Side-chain changes at the interface of a nanobody with a DUF4911 protein

A phenylalanine on a β-strand, surrounded by mostly nonpolar side chains, marks the site that this nanobody covers on its target, a bacterial DUF4911 domain-containing protein. Nothing here rests on measurement: every structure and every effect on binding is a prediction.

Target sequence: MANINDLVLVYLDHKPAFYARIDDITPDIKKGWYQVELLVLTLPPQTLVWILEEAHIRGEEFTMGGRPVRLVPVPPKPQPKPESPGPEGKGKVIPLRKT

Starting nanobody: EVQLLESGGGEVQPGGSLRLSCAASGFTISLIVMHWYRQAPGKQREWVSTIYVDGDTDYASSVKGRFTISRDNAKNTLYLQMSSLRAEDTAVYYCAKLDPSRLGSSDFDYWGQGTLVTVKP

Folding the sequences together gives this model.
């Protein structure tokens, strides 16, 4: 499921139409549906709210006005985990190696 | 405010070429999908071409190989280069900006006023 602060590429008619950031996801009155707040990354940016099923937020295709729409998450850049400090230990050393 | 101003239309002989321009203001043209449409007399408006945010392009089969959509981001301007023009290309040509807030309505796009292209028989 795409999360709040995720970047998505919004497909319209099976082609990439615009980027957006998910700013909020709150349950809608209709069970299984969510109010999804999107910041459309135009310049200037544009805020809108779509009411979507959980499956649509996960990337399943839906329609708006008869046109196919799909949210495709843009994955974050992988970050290497910080290595632990050097081997056992202790005092000032030099390492010349990455841990 | 969003404004789209088409220009470059005119009369041309069959086989000729024209370049249409669409000057955009109130938004940045490269950050949203843009289209060209046309409407011939007595016919419904038809899609011609699209340029996507990643720069990919698509064309109606009737114009593929003859028309090229492009944009100049520094001038915030969309273009349609038309070549090998035929009588059936005679139409008013419109540029269009997707308006994401109108998805789900009957009017998805913000339209310019159009520019007339006439290809003499």
């Amino acid at each position: 499921m795409a999360n709040i602060n995720d970047l998505v590429l919004v497909y319209l008619d099976h082609k990439p139409a615009f980027y957006a950031r998910i700013d909020d996801i709150t349950p809608d009155i209709k069970k299984g549906w969510y109010q999804v707040e999107l910041l459309v990354l135009t310049l200037p940016p544009q805020t809108l709210v779509w009411i979507l099923e959980e499956a649509h937020i996960r990337g399943e295709e839906f329609t708006m006005g008869g046109r196919p729409v799909r949210l495709v998450p843009v994955p974050p850049k992988p970050q290497p985990k910080p290595e632990s400090p050097g081997p056992e230990g202790k005092g000032k050393v030099i390492p010349l190696r990455k841990t | 405010e969003v404004q789209l101003l088409e220009s470059g239309g005119g009369e041309v002989q069959p086989g000729g070429s024209l370049r249409l321009s669409c000057a955009a203001s109130g938004f940045t043209i490269s950050l949203i999908v843009m289209h060209w449409y046309r409407q011939a007399p007595g016919k419904q408006r038809e899609w011609v071409s699209t340029i996507y945010v990643d720069g990919d392009t698509d064309y109606a089969s009737s114009v593929k190989g003859r028309f090229t959509i492009s944009r100049d981001n520094a001038k915030n301007t969309l273009y349609l280069q038309m070549s090998s023009l035929r009588a059936e290309d005679t139409a008013v040509y419109y540029c269009a900006k997707l308006d994401p807030s109108r998805l789900g309505s009957s009017d998805f796009d913000y339209w310019g006023q159009g520019t007339l292209v006439t290809v003499k028989p």

Residues are numbered sequentially along each chain, not by an antibody scheme. In the starting model, nanobody CDR3 covers that phenylalanine, target Phe18, and its neighbors. CDR2 lies along the target strand from Lys15 to Tyr19, and CDR1 meets the target loop at Thr42 and Leu43. Each variant is compared with its parent sequence, the best design up to that point.

Alanine in place of Ser101 leaves predicted binding about the same. Both residues only graze target Gln46 and Leu48 from CDR3, so the serine hydroxyl appears to contribute little. The change is not kept.

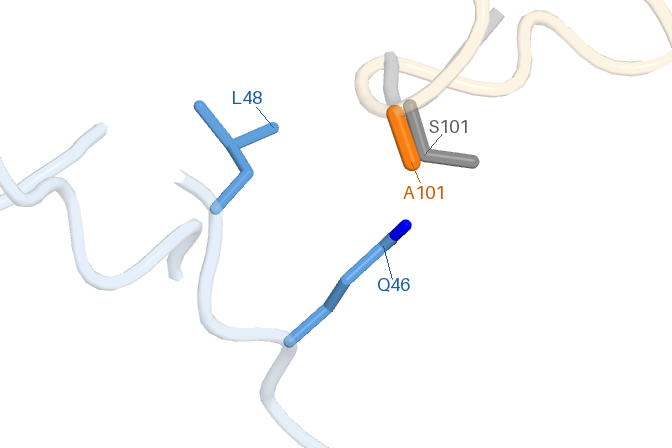
Alanine in place of Ser101 near target Gln46 and Leu48, with the old side chain gray, the new one orange and target residues blue. Each close-up shows one of several predicted models, with close polar atoms joined by dashes; the text goes by what most predictions agree on, which may be fewer bonds.

Valine in place of Thr28, together with leucine in place of Tyr52, comes out level in the prediction. Val28 retains the backbone hydrogen bond to target Leu43 and adds packing against it, while Leu52 rests on target Lys15 and Pro16 as the tyrosine does. The salt bridge to Lys15 passes from nanobody Asp56 to Asp58. The parent sequence stands.

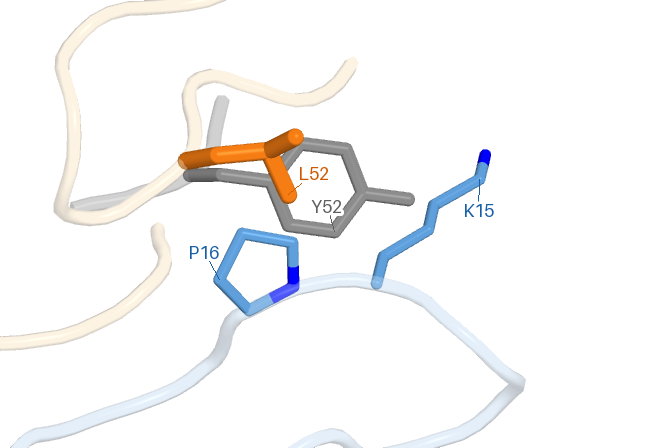
Leucine in place of Tyr52, with target Lys15 and Pro16.

With tryptophan in place of Tyr52, the nanobody is predicted to bind better. The indole keeps the contacts with target Lys15 and Pro16 and extends to Leu12 and Ala17, and nanobody Asp58 joins Asp56 in pairing with the lysine. The larger ring system probably helps by covering more of the nonpolar strand surface. This variant becomes the parent sequence.

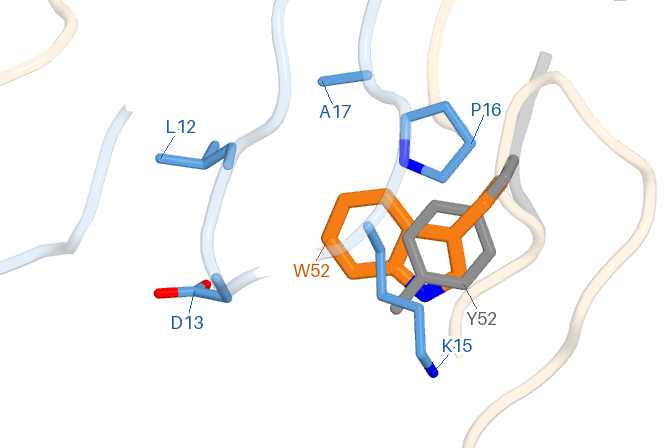
Tryptophan in place of Tyr52, with target Leu12, Lys15, Pro16 and Ala17.

Alanine in place of Val53 is strongly disfavored by the calculation. In the parent, this CDR2 valine makes a backbone hydrogen bond to target Pro16 and fits against Pro16, Ala17 and Tyr19. The variant has no reliably modelled binding position, so its contacts cannot be read, but a lone methyl group is plausibly too small for this surface.

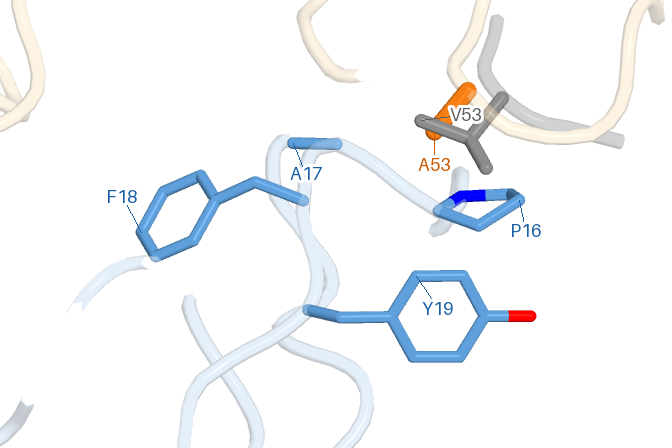
Alanine in place of Val53, with target Pro16, Ala17, Phe18 and Tyr19.

A variant with phenylalanine in place of Gly26 and methionine in place of Pro100 comes out far behind. Position 26 stays at the fringe of target Leu43 and Pro44. Met100 keeps the proline's contacts with target Phe18 and Val40 and reaches Leu48, while nanobody Ile32 loses target Thr42. Glycine and proline both have unusual backbone preferences, so either change could disturb a loop.

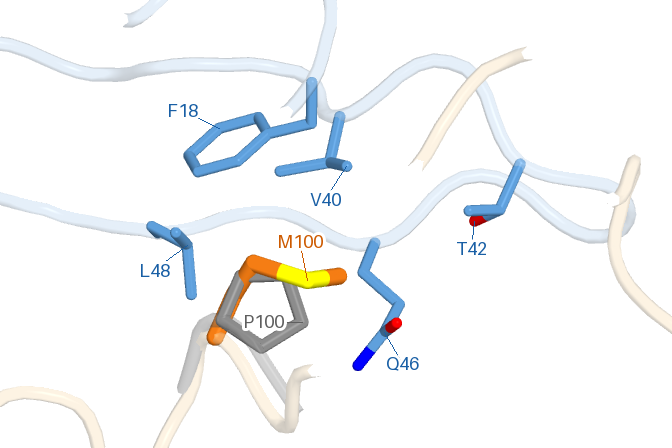
Methionine in place of Pro100, with target Phe18, Val40, Thr42 and Leu48.

Predicted binding is weaker with tyrosine in place of Val53 and aspartate in place of Ser101. Tyr53 touches the same target residues as the valine, and Asp101 remains peripheral. Elsewhere, nanobody Val33 loses its backbone hydrogen bond to target Ala17 and Trp52 leaves target Pro16, although nanobody Thr28, Ile32 and Asp99 gain contacts. The bulky ring may shift the nanobody along the strand, but the new charge could also be responsible.

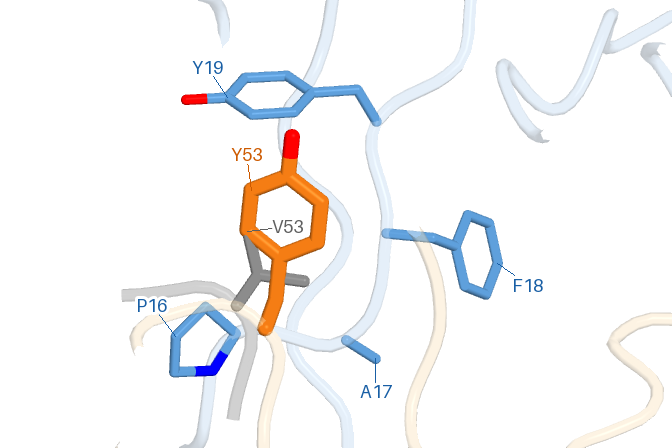
Tyrosine in place of Val53, with target Pro16, Ala17, Phe18 and Tyr19.

Alanine in place of Ser101, now on the Trp52 parent, is predicted to be harmless but brings no gain. The position again only brushes target Gln46 and Leu48, and serine stays.

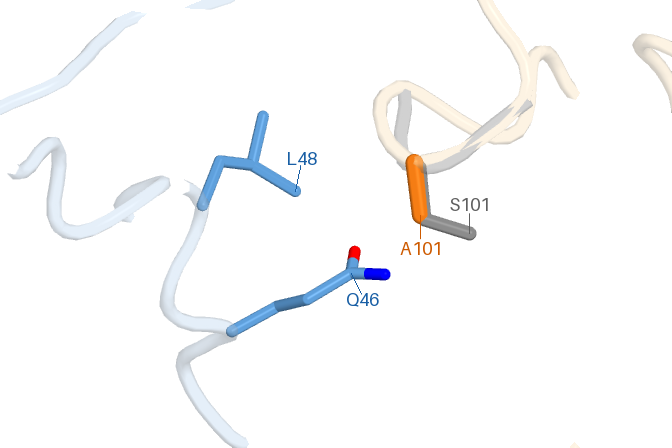
Alanine in place of Ser101, with target Gln46 and Leu48.

Alanine in place of Leu103 is predicted to be very harmful. The CDR3 leucine lies against target Leu12 and Trp50, whereas alanine contacts only target Met64. Shortening the side chain presumably leaves this hydrophobic patch poorly covered.

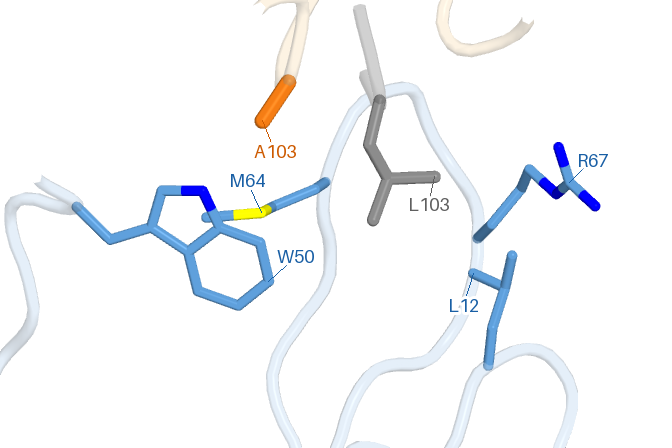
Alanine in place of Leu103, with target Leu12, Trp50, Met64 and Arg67.

Leucine in place of Pro100 comes out behind. It preserves the packing against target Phe18 and Val40 and adds Gln46 and Leu48, so the contacts do not explain the loss. One possibility is that the proline ring holds CDR3 in a useful shape.

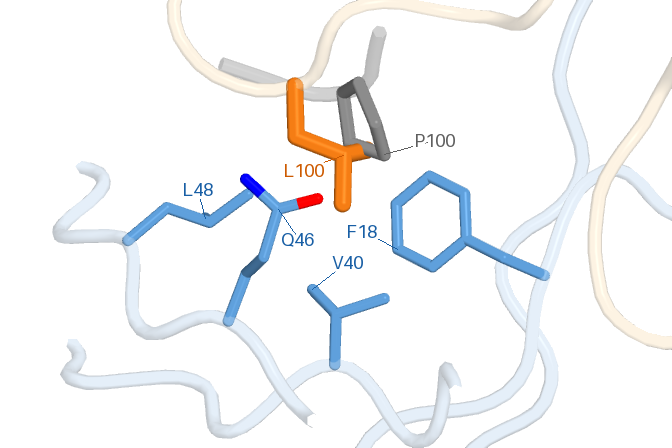
Leucine in place of Pro100, with target Phe18, Val40, Gln46 and Leu48.

Leucine in place of Val53, combined with leucine in place of Asp109, is strongly favored by the calculation. Leu53 keeps the valine's contacts and also reaches target Phe18, suggesting that a longer aliphatic side chain fills the space more fully. Hydrogen bonds seen in the starting model return, from nanobody Thr28 to target Leu43 and from nanobody Asp99 to target Gln46. Position 109 has no lasting target contact with either residue, but it could influence CDR3 indirectly, so the gain belongs to the pair. Both changes enter the parent sequence.

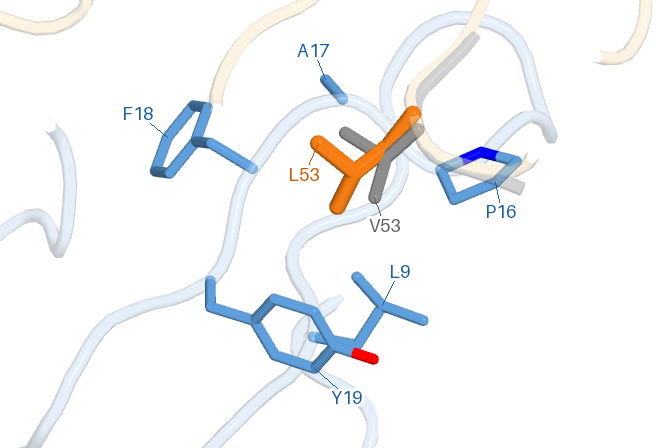
Leucine in place of Val53, with target Leu9, Pro16, Ala17, Phe18 and Tyr19.

With tyrosine in place of Asp56 and phenylalanine in place of Leu103, predicted binding is much weaker. Tyr56 lies against target Lys15 without offering it a charge, and the salt bridge from nanobody Asp58 disappears too. Phe103 adds target Phe18 to the leucine's contacts with Leu12, Trp50 and Met64. Lost charge pairing is a likely cost, although crowding by the new ring at 103 is also possible.

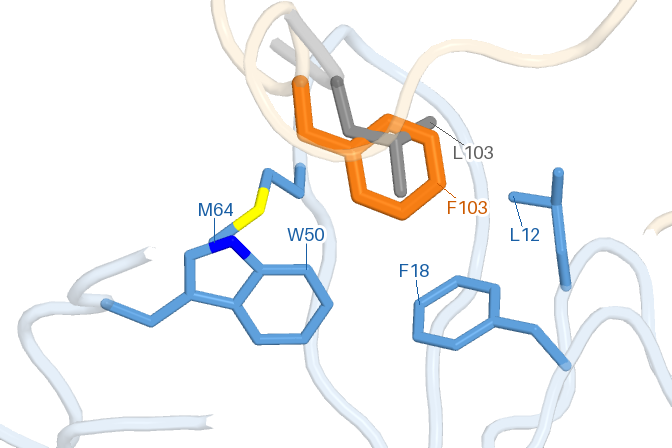
Phenylalanine in place of Leu103, with target Leu12, Phe18, Trp50 and Met64.

Methionine in place of Phe27 and tryptophan in place of Leu31 together make little difference to the prediction. Position 27 hardly meets the target in either form. Trp31 trades the leucine's contacts with target Thr42 and Leu43 for Tyr19, and nanobody Asp99 loses its hydrogen bond to target Gln46. Gains and losses may cancel, and neither change is kept.

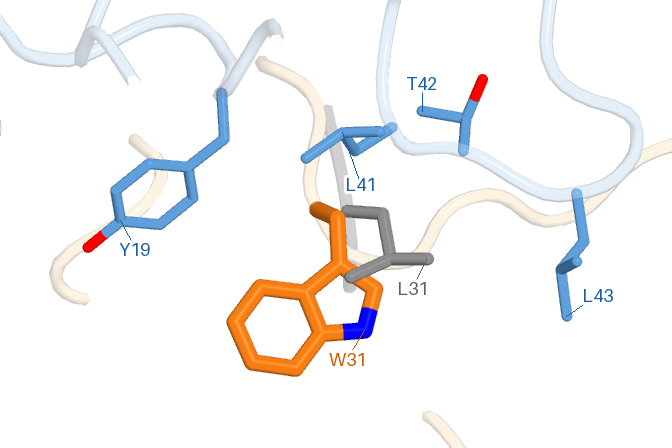
Tryptophan in place of Leu31, with target Tyr19, Leu41, Thr42 and Leu43.

Alanine in place of Thr28 is neutral in the calculation. The hydrogen bond to target Leu43 runs between backbones, which probably explains why it survives the change, and the alanine also nestles against that leucine. The parent sequence retains threonine.

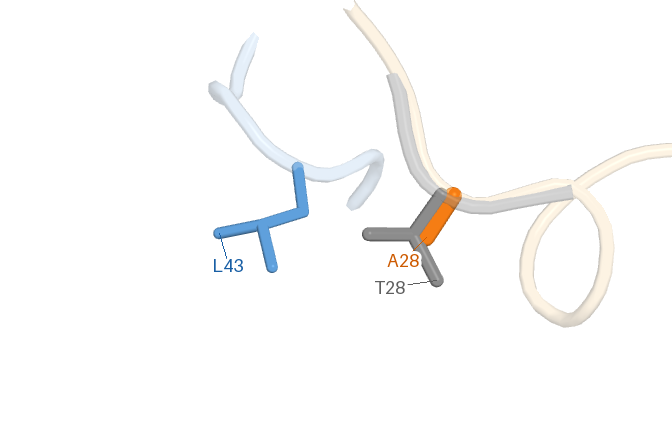
Alanine in place of Thr28, with target Leu43.

A variant with tyrosine in place of Trp52 is predicted to bind far worse. Restoring the original residue preserves contact with target Lys15 and Pro16 but gives up Leu12 and Ala17. This supports the inference that the reach of the indole matters.

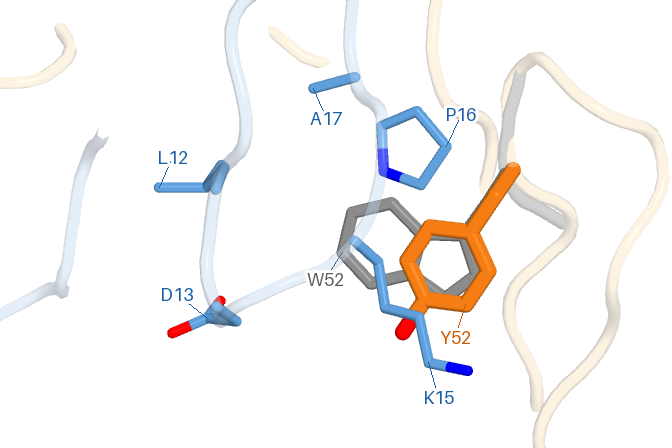
Tyrosine in place of Trp52, with target Leu12, Lys15, Pro16 and Ala17.

Threonine in place of Pro100 is disfavored by the calculation. Thr100 still sits against target Phe18 and Val40 and forms a hydrogen bond to Gln46, but nanobody Asp99 loses its own bond to that glutamine. As with leucine, the cost may lie in removing the proline's restraint on the backbone.

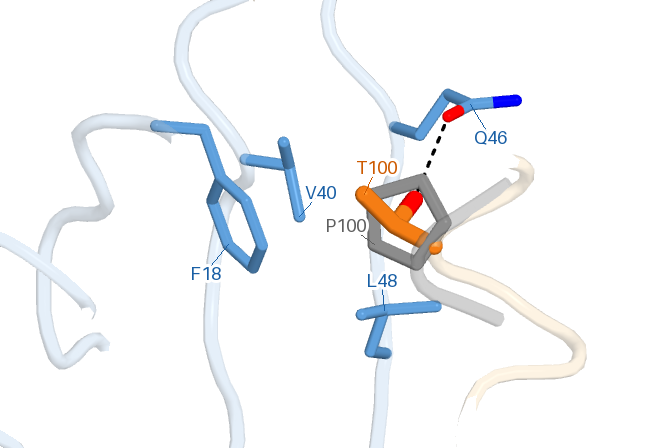
Threonine in place of Pro100, with target Phe18, Val40, Gln46 and Leu48.

Glutamine in place of Trp52, paired with tyrosine in place of Asp58, comes out far behind in the prediction. The variant cannot be placed on the target with confidence. It lacks both the indole that spans target Leu12, Lys15, Pro16 and Ala17 and a carboxylate that pairs with Lys15, and the two effects cannot be separated.

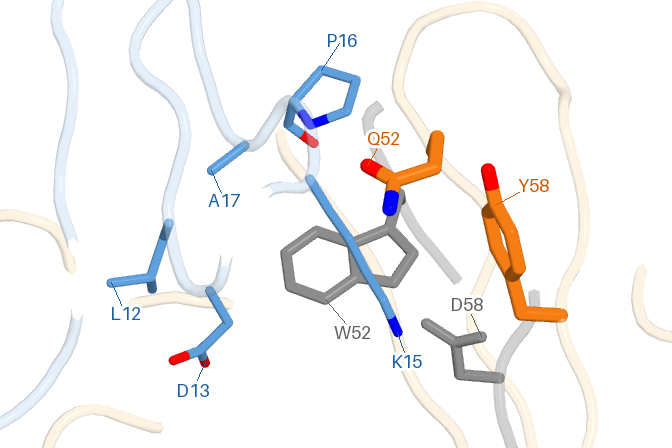
Glutamine in place of Trp52 and tyrosine in place of Asp58, with target Leu12, Lys15, Pro16 and Ala17.

Tyrosine in place of Trp52 and alanine in place of Leu53 make predicted binding much weaker. Tyr52 again misses target Leu12 and Ala17. Ala53 holds the backbone hydrogen bond to target Pro16, but its packing shrinks to Ala17 alone. The nanobody also loses the Asp56 salt bridge and the Asp99 hydrogen bond, and a contact gained between its Leu103 and target Phe18 evidently does not compensate.

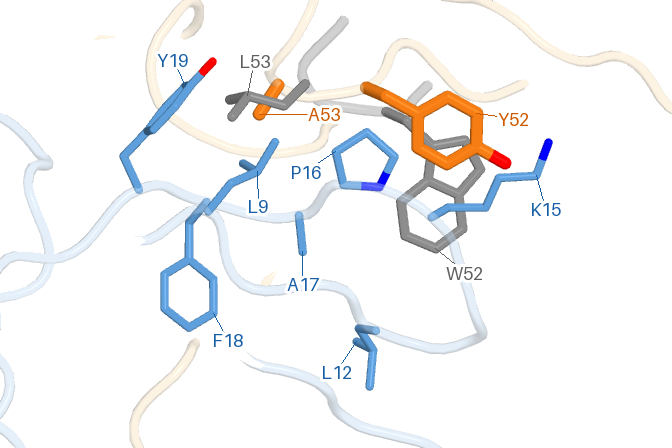
Alanine in place of Leu53 and tyrosine in place of Trp52, with target Leu12 and Lys15 through Tyr19.

The best design overall carries tryptophan in place of Tyr52, leucine in place of Val53 and leucine in place of Asp109. It is predicted to bind far better than the starting nanobody, and its interface is modelled with confidence.

Final nanobody: EVQLLESGGGEVQPGGSLRLSCAASGFTISLIVMHWYRQAPGKQREWVSTIWLDGDTDYASSVKGRFTISRDNAKNTLYLQMSSLRAEDTAVYYCAKLDPSRLGSSDFLYWGQGTLVTVKP

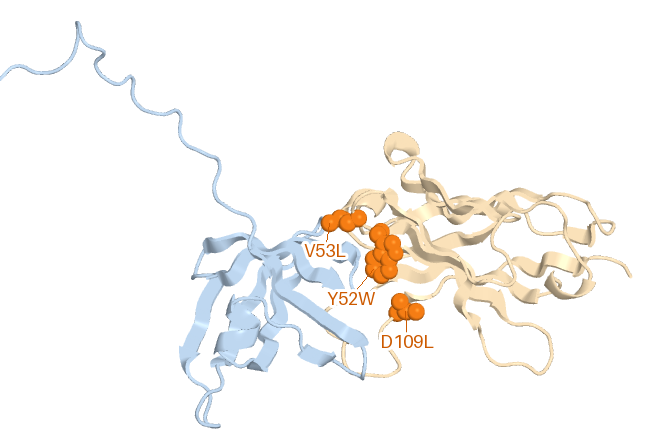
The whole final complex, with the target pale blue, the nanobody pale orange and the side chains that differ from the start as orange spheres.

For this target, the predictions favor close nonpolar cover of the strand surface around Leu12, Pro16, Ala17 and Phe18. In nanobody CDR2, that means tryptophan at 52 and a medium-sized aliphatic residue at 53, with leucine doing best when accompanied by Leu109. In CDR3, they favor proline at 100, over target Phe18 and Val40, and leucine at 103, against target Leu12, Trp50 and Met64. Around this core, the favored design pairs Asp56 and Asp58 with target Lys15 and makes backbone hydrogen bonds from positions 28, 33 and 53.

The predictions argue against alanine at nanobody position 53 or 103, a smaller residue at 52, and replacement of Pro100, even when the substitute touches more of the target. Aromatic residues at 26, 53, 56, 58 and 103 appear only in disfavored pairs, so the case against each is less certain. The changes tried at 27, 28 and 31, and alanine at 101, are tolerated without improving predicted binding.